# Side-chain swaps in a minibinder against a probable chorismate pyruvate-lyase

The target is a probable chorismate pyruvate-lyase from Nitrosomonadaceae, and the sequence used may represent one domain of the protein.

Target sequence: MKANPPLAWHPVPVSAPVNLRWWLMHQESLTRLLQAHCEHFRVEPVFQTLATACIDELEVMNLRRQNQVLVREVYLRCNETPVVFAHSIVKKEHLRGAWRGLSRLGNRSLGTMLFTNPLIQRTPLAFKKLKPHHPLFERACKQLQMRPINLWARRSLFILLRQPILVTEVFLPAIHQL

Starting sequence of the 70-residue minibinder: NFDFDDIDGEEYKKVVREVLKNQTEKKILETLDYWYKEVLESDEDDRKFALVILKAVAEFYEEYLKENNQ

Structure prediction before any mutation:
């Protein structure tokens, strides 16, 4: 039985393993959570470019297919092993508004800004089991030695001054070792 | 289309009021502290934006004090 429709994201990660569900459902900063479970935590930016969004990001971000977004992708590494692939998008015009400076973030954690700015509001987490055909699956797997059958992801909007950024976090197999 | 020069300070005051209206004084002061640090730590363009937000939060805090101090 197929786990998810192509576009749907769900409020609960029903079929996720219990230990992974613990990570998926935490409401706190994933950066801080990983720092507490890793001896050496590091953010590695791997992609930052203006592009169009994935098809299942259009509705939640109120985008048309041709609209440009800044795409930022990073690996979150624990003792140099990638444990999370993070994919963030923000409308191009919001880089001159609430999200100015995002393009200059470099190696700094987006999560730190998102959870320390008191004006930021967050939508509830949504979850998806990614299959190989999902655009983020291939992107997340680029630095993995072995390709998993599927990957679990979560996402939410962070809204600053009515301007959203969508943050998607794909949990990689090594997270199970923490 | 929207840039710093087109941003109306009254619009930001409205958004700040929406976010902070049911928050504690501690939270409001933490918001002031955050945006003050943004002013100190940002380059010129980001500083101008941070200052607009800091002013909005400060004006909200003044209103808060009037309502809570009679």
């Amino acid at each position: 039985m197929k786990a998810n429709p192509p576009l749907a994201w769900h409020p609960v990660p029903v079929s996720a393993p219990v230990n992974l569900r613990w990570w998926l459902m935490h409401q706190e900063s994933l950066t801080r959570l990983l720092q507490a479970h890793c001896e050496h935590f590091r953010v590695e930016p791997v992609f930052q470019t203006l592009a169009t969004a994935c098809i299942d990001e259009l509705e939640v971000m109120n985008l048309r297919r041709q609209n440009q977004v800044l795409v930022r992708e990073v690996y979150l590494r624990c003792n140099e092993t990638p444990v999370v692939f993070a994919h963030s998008i923000v409308k191009k015009e919001h880089l001159r508004g609430a999200w100015r400076g995002l393009s200059r973030l470099g190696n700094r954690s987006l999560g730190t800004m998102l959870f320390t700015n008191p004006l930021i509001q967050r939508t509830p987490l949504a979850f998806k089991k990614l299959k190989p055909h999902h655009p983020l699956f291939e992107r997340a797997c680029k630095q993995l030695q072995m390709r998993p059958i599927n990957l679990w992801a979560r996402r939410s909007l962070f809204i600053l001054l009515r301007q959203p950024i969508l943050v998607t976090e794909v949990f990689l197999p090594a997270i199970h070792q923490l | 289309n929207f840039d710093f020069d087109d941003i109306d300070g009254e619009e930001y005051k409205k958004v700040v009021r929406e976010v902070l209206k049911n928050q504690t004084e501690k939270k409001i002061l933490e918001t002031l502290d955050y945006w003050y640090k943004e002013v100190l730590e940002s380059d010129e363009d980001d500083r101008k934006f941070a200052l607009v937000i800091l002013k909005a939060v400060a004006e909200f805090y003044e209103e808060y004090l009037k309502e809570n101090n009679q």

The site consists mostly of loops. Helix 1 of the binder lies against target Leu161, Arg162 and Leu119, helix 2 covers the target stretch from Thr116 to Leu119, and helix 3 reaches target Gly97, Ala98, Arg100, Arg104 and Leu161.

All structures and changes in binding described here come from computation, not experiment. Each variant is made from the best design so far, the current lead, and compared with it. Swaps always refer to binder residues.

## The N-terminus and helix 1

The first variant, Phe2→Ser, replaces a loop residue that only grazes target Arg96. Predicted binding is essentially unchanged, and the starting design remains the current lead. Ser2 makes no lasting contact, and the lost ring appears to contribute little.

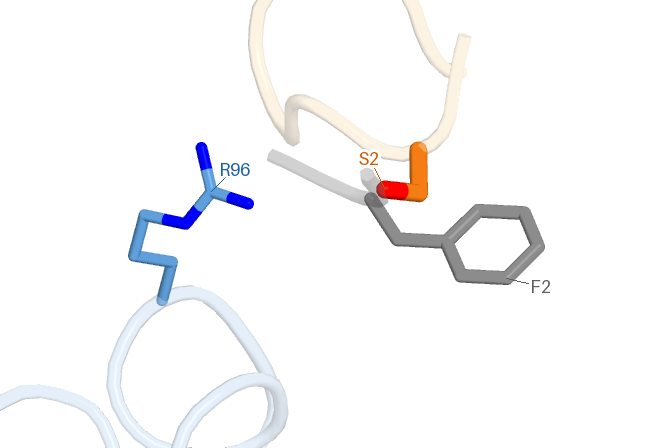
Phe2→Ser near target Arg96, with the old side chain in gray, the new one in orange and the target's residues in blue. Dashes in these pictures mark polar contacts in a single prediction; some don't hold up in repeat predictions, and the text doesn't count them.

Val15→Ala shortens a helix 1 side chain that rests against target Leu161 and Arg162. The variant ranks higher and becomes the current lead. Ala15 keeps both contacts, and binder Val19 now reaches target Gln121. A smaller side chain may let the helix settle closer to the target.

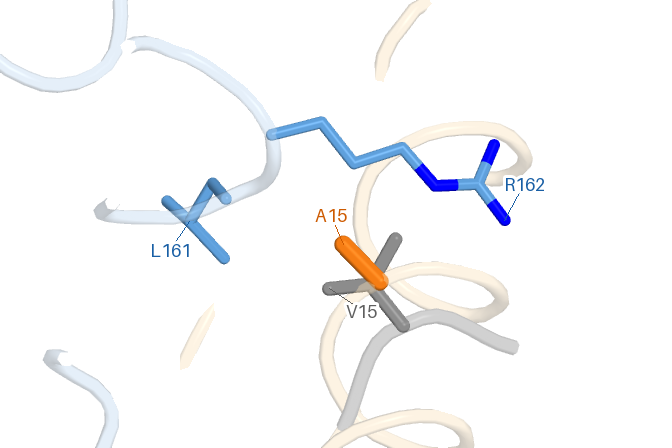
Val15→Ala beside target Leu161 and Arg162.

## Helix 2 and its flanking contacts

Tyr34→Thr removes a helix 2 ring that lies across target Thr116, Asn117 and Pro118. Computed binding goes down sharply, and the swap is dropped. The binder can no longer be placed reliably, so the new contacts are unknown. A short, branched threonine probably cannot cover the surface that the ring spans.

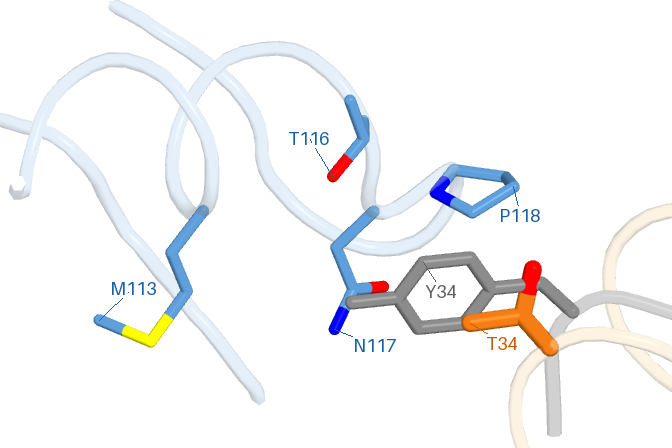
Tyr34→Thr with target Met113, Thr116, Asn117 and Pro118.

Thr31→Ala/Trp35→Tyr alters the same helix, where Thr31 touches target Pro118 and Leu119, and Trp35 touches target Asn117 and Leu119. This variant is predicted to bind much more tightly, and both swaps are carried forward. The new residues keep those contacts, and Tyr35 adds a hydrogen bond to Asn117. Elsewhere, binder Tyr12 gains a hydrogen bond to target Gln163, while binder Glu30 and Asp46 settle against target Pro118 and Arg100, respectively. Reduced bulk and the new hydroxyl may improve the fit, but neither swap can be credited alone.

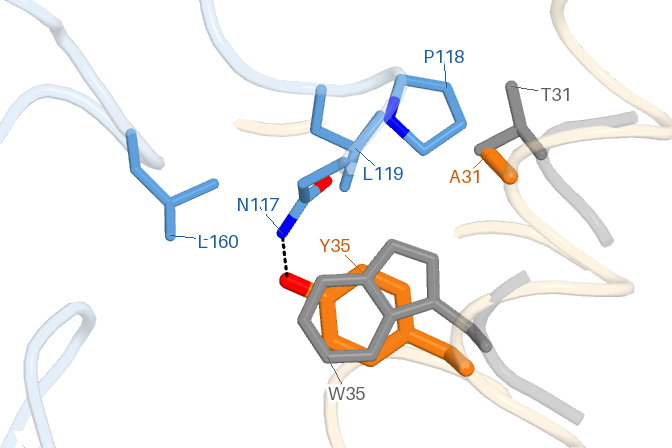
Thr31→Ala/Trp35→Tyr with target Asn117, Pro118, Leu119 and Leu160.

Glu18→Arg/Tyr34→Glu/Asp46→Asn involves all three helices. In the current lead, Glu18 brushes target Arg162, Tyr34 covers target Thr116 to Pro118, and Asp46 lies against target Arg100 and forms a salt bridge with target Arg104. The variant ranks far lower and is discarded. Arg18 puts a positive charge beside Arg162, Glu34 misses Thr116, and Asn46 loses the salt bridge, although binder Asp45 takes it over. Binder Ala15 and Phe49 also lose contact with target Arg162 and Leu161, respectively. Charge repulsion and the missing ring are both plausible causes.

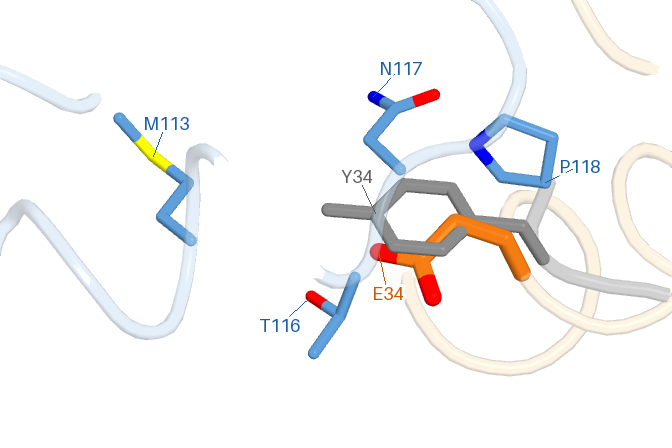
Tyr34→Glu with target Met113, Thr116, Asn117 and Pro118.

In Lys14→Tyr/Leu20→Ile/Tyr35→Leu, the outgoing lysine skims target Arg162, the leucine touches target Leu119, and the tyrosine contacts Leu119 and hydrogen-bonds to target Asn117. Predicted binding is much weaker, so the current lead stands. No dependable model of the complex emerges. Loss of the Tyr35 ring and its hydrogen bond is a reasonable suspect, although the other swaps may share the blame.

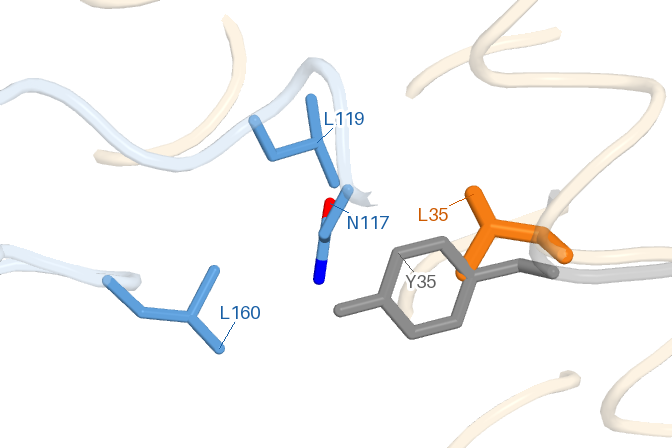
Tyr35→Leu with target Asn117, Leu119 and Leu160.

## Helices 1 and 3 around target Leu161 and the arginines

Lys14→Gly removes a side chain in marginal contact with target Arg162. The swap is predicted to be tolerated, without a gain, and is not kept. Gly14 forms a backbone hydrogen bond to Arg162, whose benefit may be offset by glycine's low helix propensity.

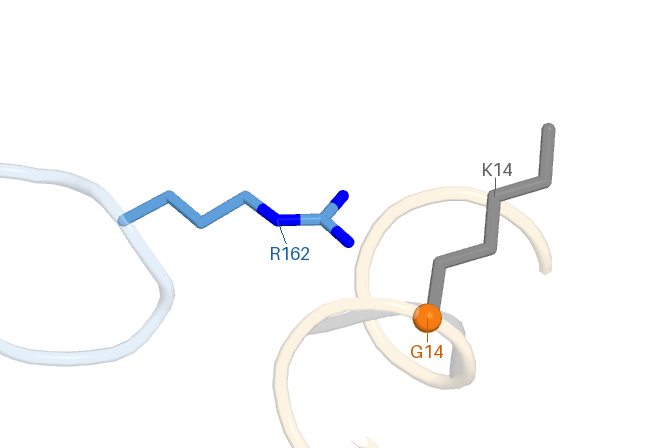
Lys14→Gly beside target Arg162.

Glu11→Tyr places a ring at a helix 1 position that has no persistent target contact. Computed binding goes up, making this variant the current lead. Tyr11 hydrogen-bonds to the backbone of target Leu161 and lies against target Arg162. These additions apparently outweigh a lost contact between binder Phe49 and Leu161.

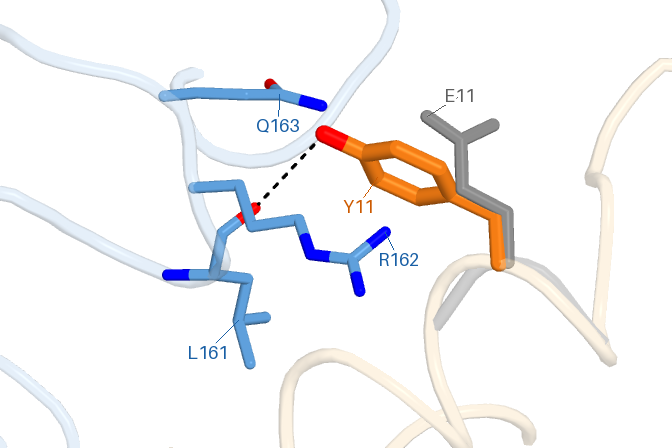
Glu11→Tyr with target Leu161, Arg162 and Gln163.

On helix 3, Ile53→Val trims a residue that touches target Leu161. The variant ranks about level with the current lead, which keeps Ile53. Valine still reaches Leu161, suggesting that the extra carbon is dispensable.

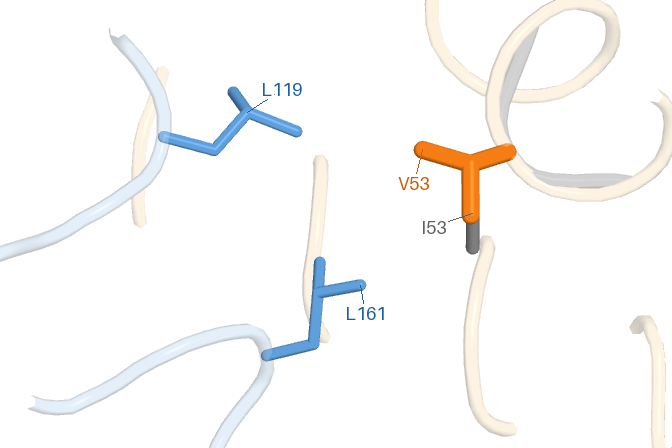
Ile53→Val with target Leu119 and Leu161.

Asp45→Glu/Ala50→Tyr lengthens an acid that grazes target Arg100 and enlarges an alanine with no stable target contact. Computed binding hardly moves, and neither swap is retained. Both new side chains only brush Arg100, probably too lightly to matter.

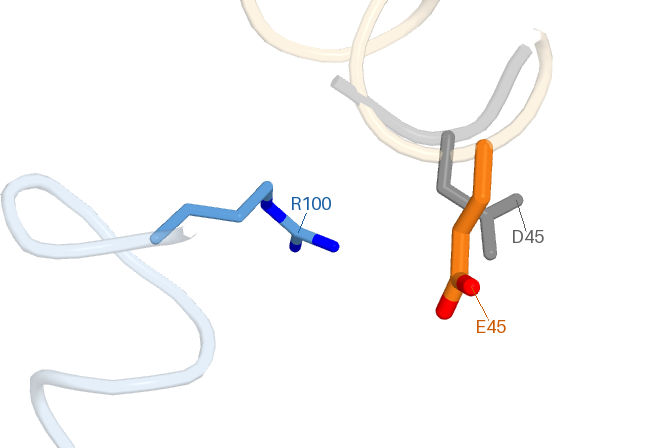
Asp45→Glu near target Arg100.

Ala15→Leu enlarges the helix 1 residue facing target Leu161 and Arg162. The variant is predicted to bind more weakly, and Ala15 stays. Leu15 touches the same pair, and binder Asp6 gains a salt bridge with target Arg100, but binder Tyr11 loses its packing against Arg162, as does Asp46 against Arg100. Alanine outranks both valine and leucine here, which suggests that space is tight.

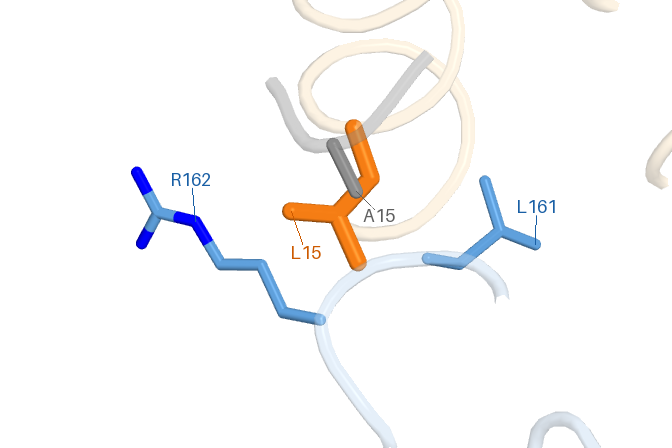
Ala15→Leu beside target Leu161 and Arg162.

Ala50→Tyr next appears alone, replacing the alanine that lacks a steady target partner. Predicted binding is about the same, leaving the current lead in place. Tyr50 again just skims target Arg100, consistent with a position at the rim of the interface.

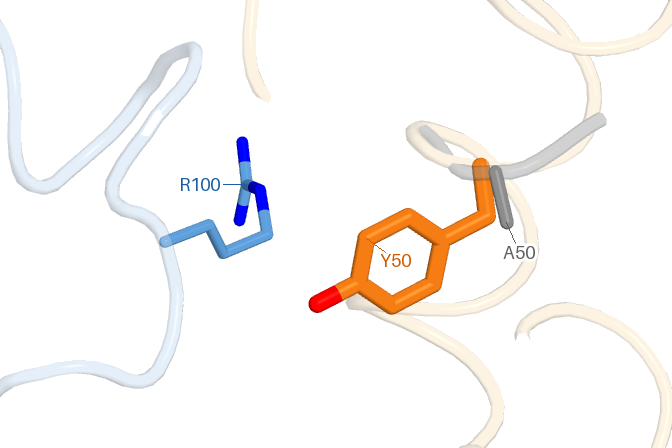
Ala50→Tyr near target Arg100.

## Contacts along target Thr116 to Gln121 and beyond

Tyr34→Phe takes the hydroxyl off the ring covering target Thr116, Asn117 and Pro118. The swap is predicted to be tolerated but is not adopted. Phe34 preserves all these contacts, so the ring seems to be the important part.

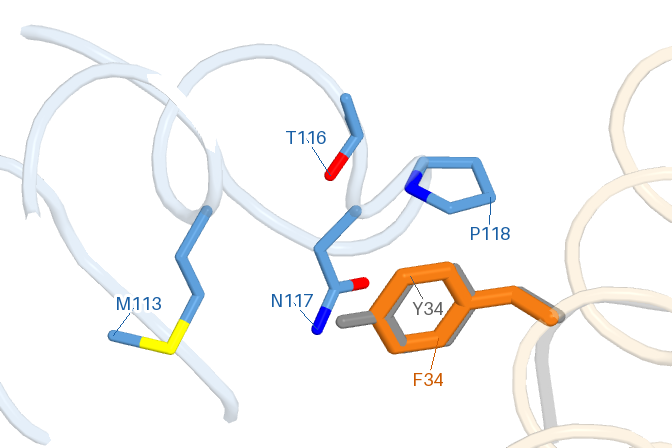
Tyr34→Phe with target Met113, Thr116, Asn117 and Pro118.

Glu30→His/Tyr34→Phe repeats that swap and also replaces a glutamate resting on target Pro118. The ranking barely shifts, and the current lead is unchanged. His30 touches Pro118 and Phe34 keeps the ring's contacts, suggesting that position 30 does not need a negative charge.

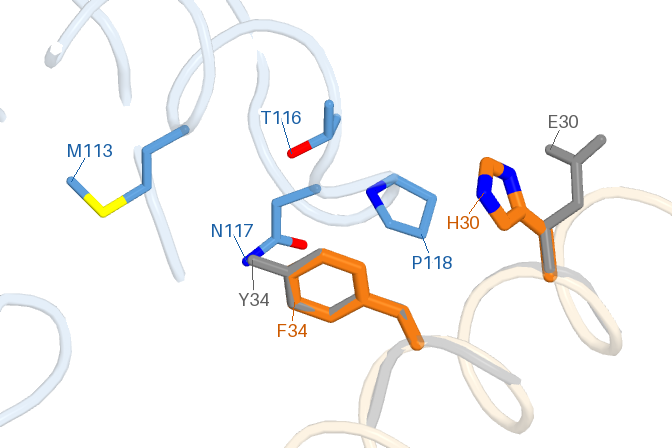
Glu30→His/Tyr34→Phe with target Met113, Thr116, Asn117 and Pro118.

Val19→Ala shrinks a helix 1 residue in contact with target Leu119. Computed binding holds steady, and the swap is set aside. Ala19 still meets Leu119, so valine's bulk appears unnecessary.

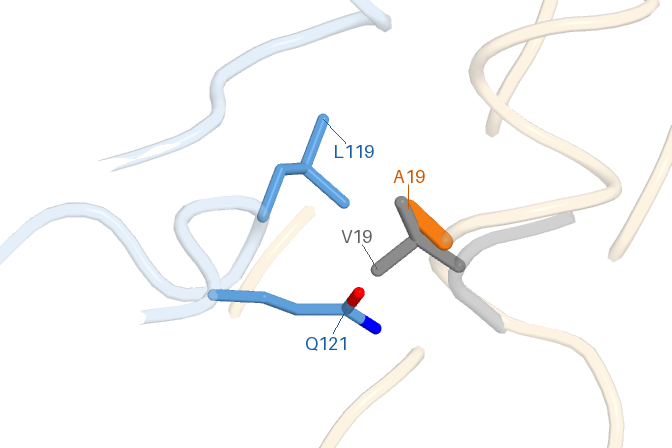
Val19→Ala with target Leu119 and Gln121.

Lys14→Gly/Val19→Thr/Glu30→Ala replaces the lysine that grazes target Arg162, the valine on target Leu119 and the glutamate on target Pro118. The combination is predicted to be advantageous and becomes the current lead. Gly14 remains marginal, Ala30 keeps Pro118, and Thr19 touches Leu119 and target Gln121, with a backbone hydrogen bond to the latter. Binder Tyr11 gains a backbone hydrogen bond to Arg162, and binder Phe49 regains target Leu161. Lys14→Gly alone is neutral in an earlier design, which hints at the other swaps or a joint effect.

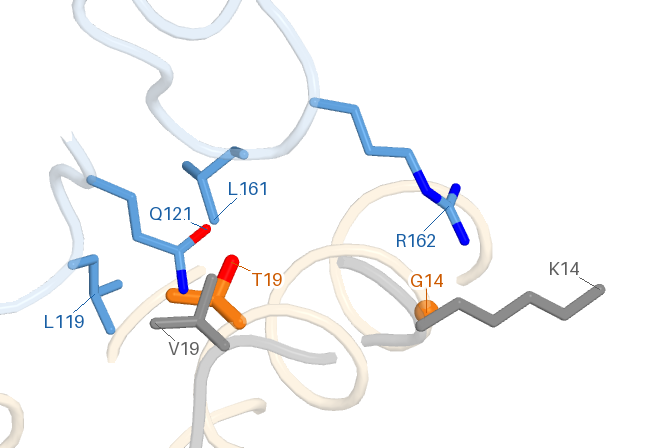
Lys14→Gly/Val19→Thr with target Leu119, Gln121, Leu161 and Arg162.

Tyr11→Asp/Lys27→Tyr/Asp46→Glu changes the ring against target Arg162, a lysine on target Pro118 and the acid paired with target Arg104. This variant ranks lower and is not pursued. Asp11 keeps the backbone hydrogen bond and forms a salt bridge with Arg162. Tyr27 touches Pro118 and hydrogen-bonds to its backbone, while Glu46 holds Arg104 and contacts target Arg100. These contacts do not explain the decline, although exposed polar pairs may be poor compensation for the Tyr11 ring.

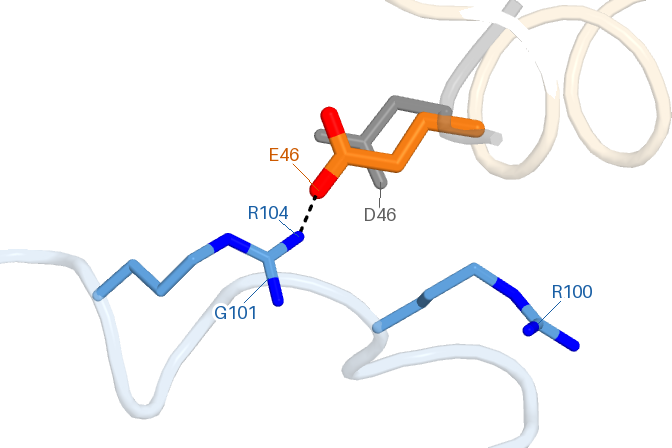
Asp46→Glu with target Arg100, Gly101 and Arg104.

Glu10→Pro/Tyr34→Phe/Ile53→Val alters a helix 1 residue without a regular target contact, the ring over target Thr116 to Pro118, and the isoleucine on target Leu161. Predicted binding is little changed, and the current lead is retained. Pro10 stays clear of the target and Phe34 and Val53 keep the existing contacts, though binder Thr19 loses its backbone hydrogen bond to target Gln121. That bond may therefore be dispensable.

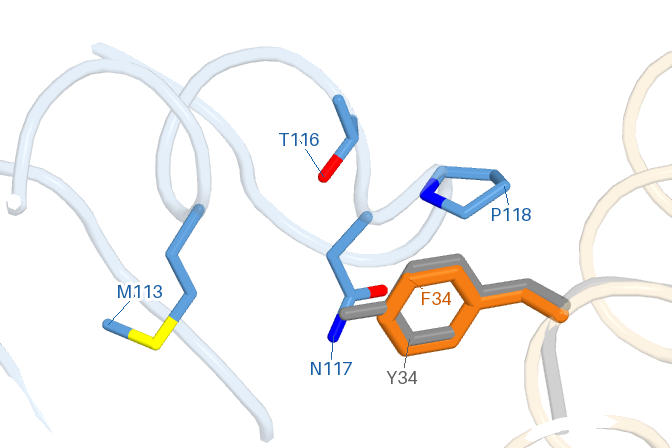
Tyr34→Phe, one of the three swaps, with target Met113, Thr116, Asn117 and Pro118.

## The whole interface

The best design overall carries Glu11→Tyr/Lys14→Gly/Val15→Ala/Val19→Thr/Glu30→Ala/Thr31→Ala/Trp35→Tyr. It ranks far higher than the starting design, and its interface is predicted with confidence.

Final sequence: NFDFDDIDGEYYKGAVRETLKNQTEKKILAALDYYYKEVLESDEDDRKFALVILKAVAEFYEEYLKENNQ

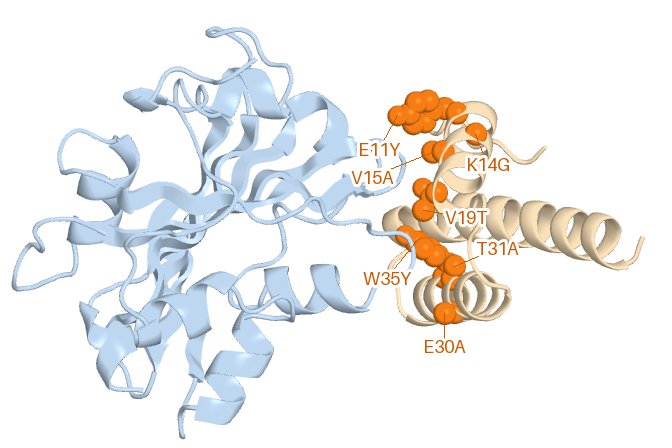
The final complex, with the target in pale blue, the binder in pale orange and side chains that differ from the start as orange spheres.

The predictions favor two aromatic residues on binder helix 2, against target Thr116 to Leu119. Position 34 accepts tyrosine or phenylalanine, while position 35 does best with a tyrosine that hydrogen-bonds to target Asn117, accompanied by Ala31. On helix 1, they favor Tyr11 against target Arg162 and a small residue at position 15, with Gly14 and Thr19 favored as a set with Ala30 of helix 2.

Binder Tyr12, Phe49 and Ile53 surround target Leu161, with valine also tolerated at 53, and binder Leu20 meets target Leu119. Binder Glu18 and Asp46 pair with target Arg162 and Arg104, though neither acid is varied alone. Swaps at positions 2, 45 and 50 make little difference.

The predictions argue against bulk at position 15 and against losing the ring at 34. On the less direct evidence of combined swaps, they also disfavor removing the rings at 11 and 35 or placing a positive charge at 18, next to target Arg162.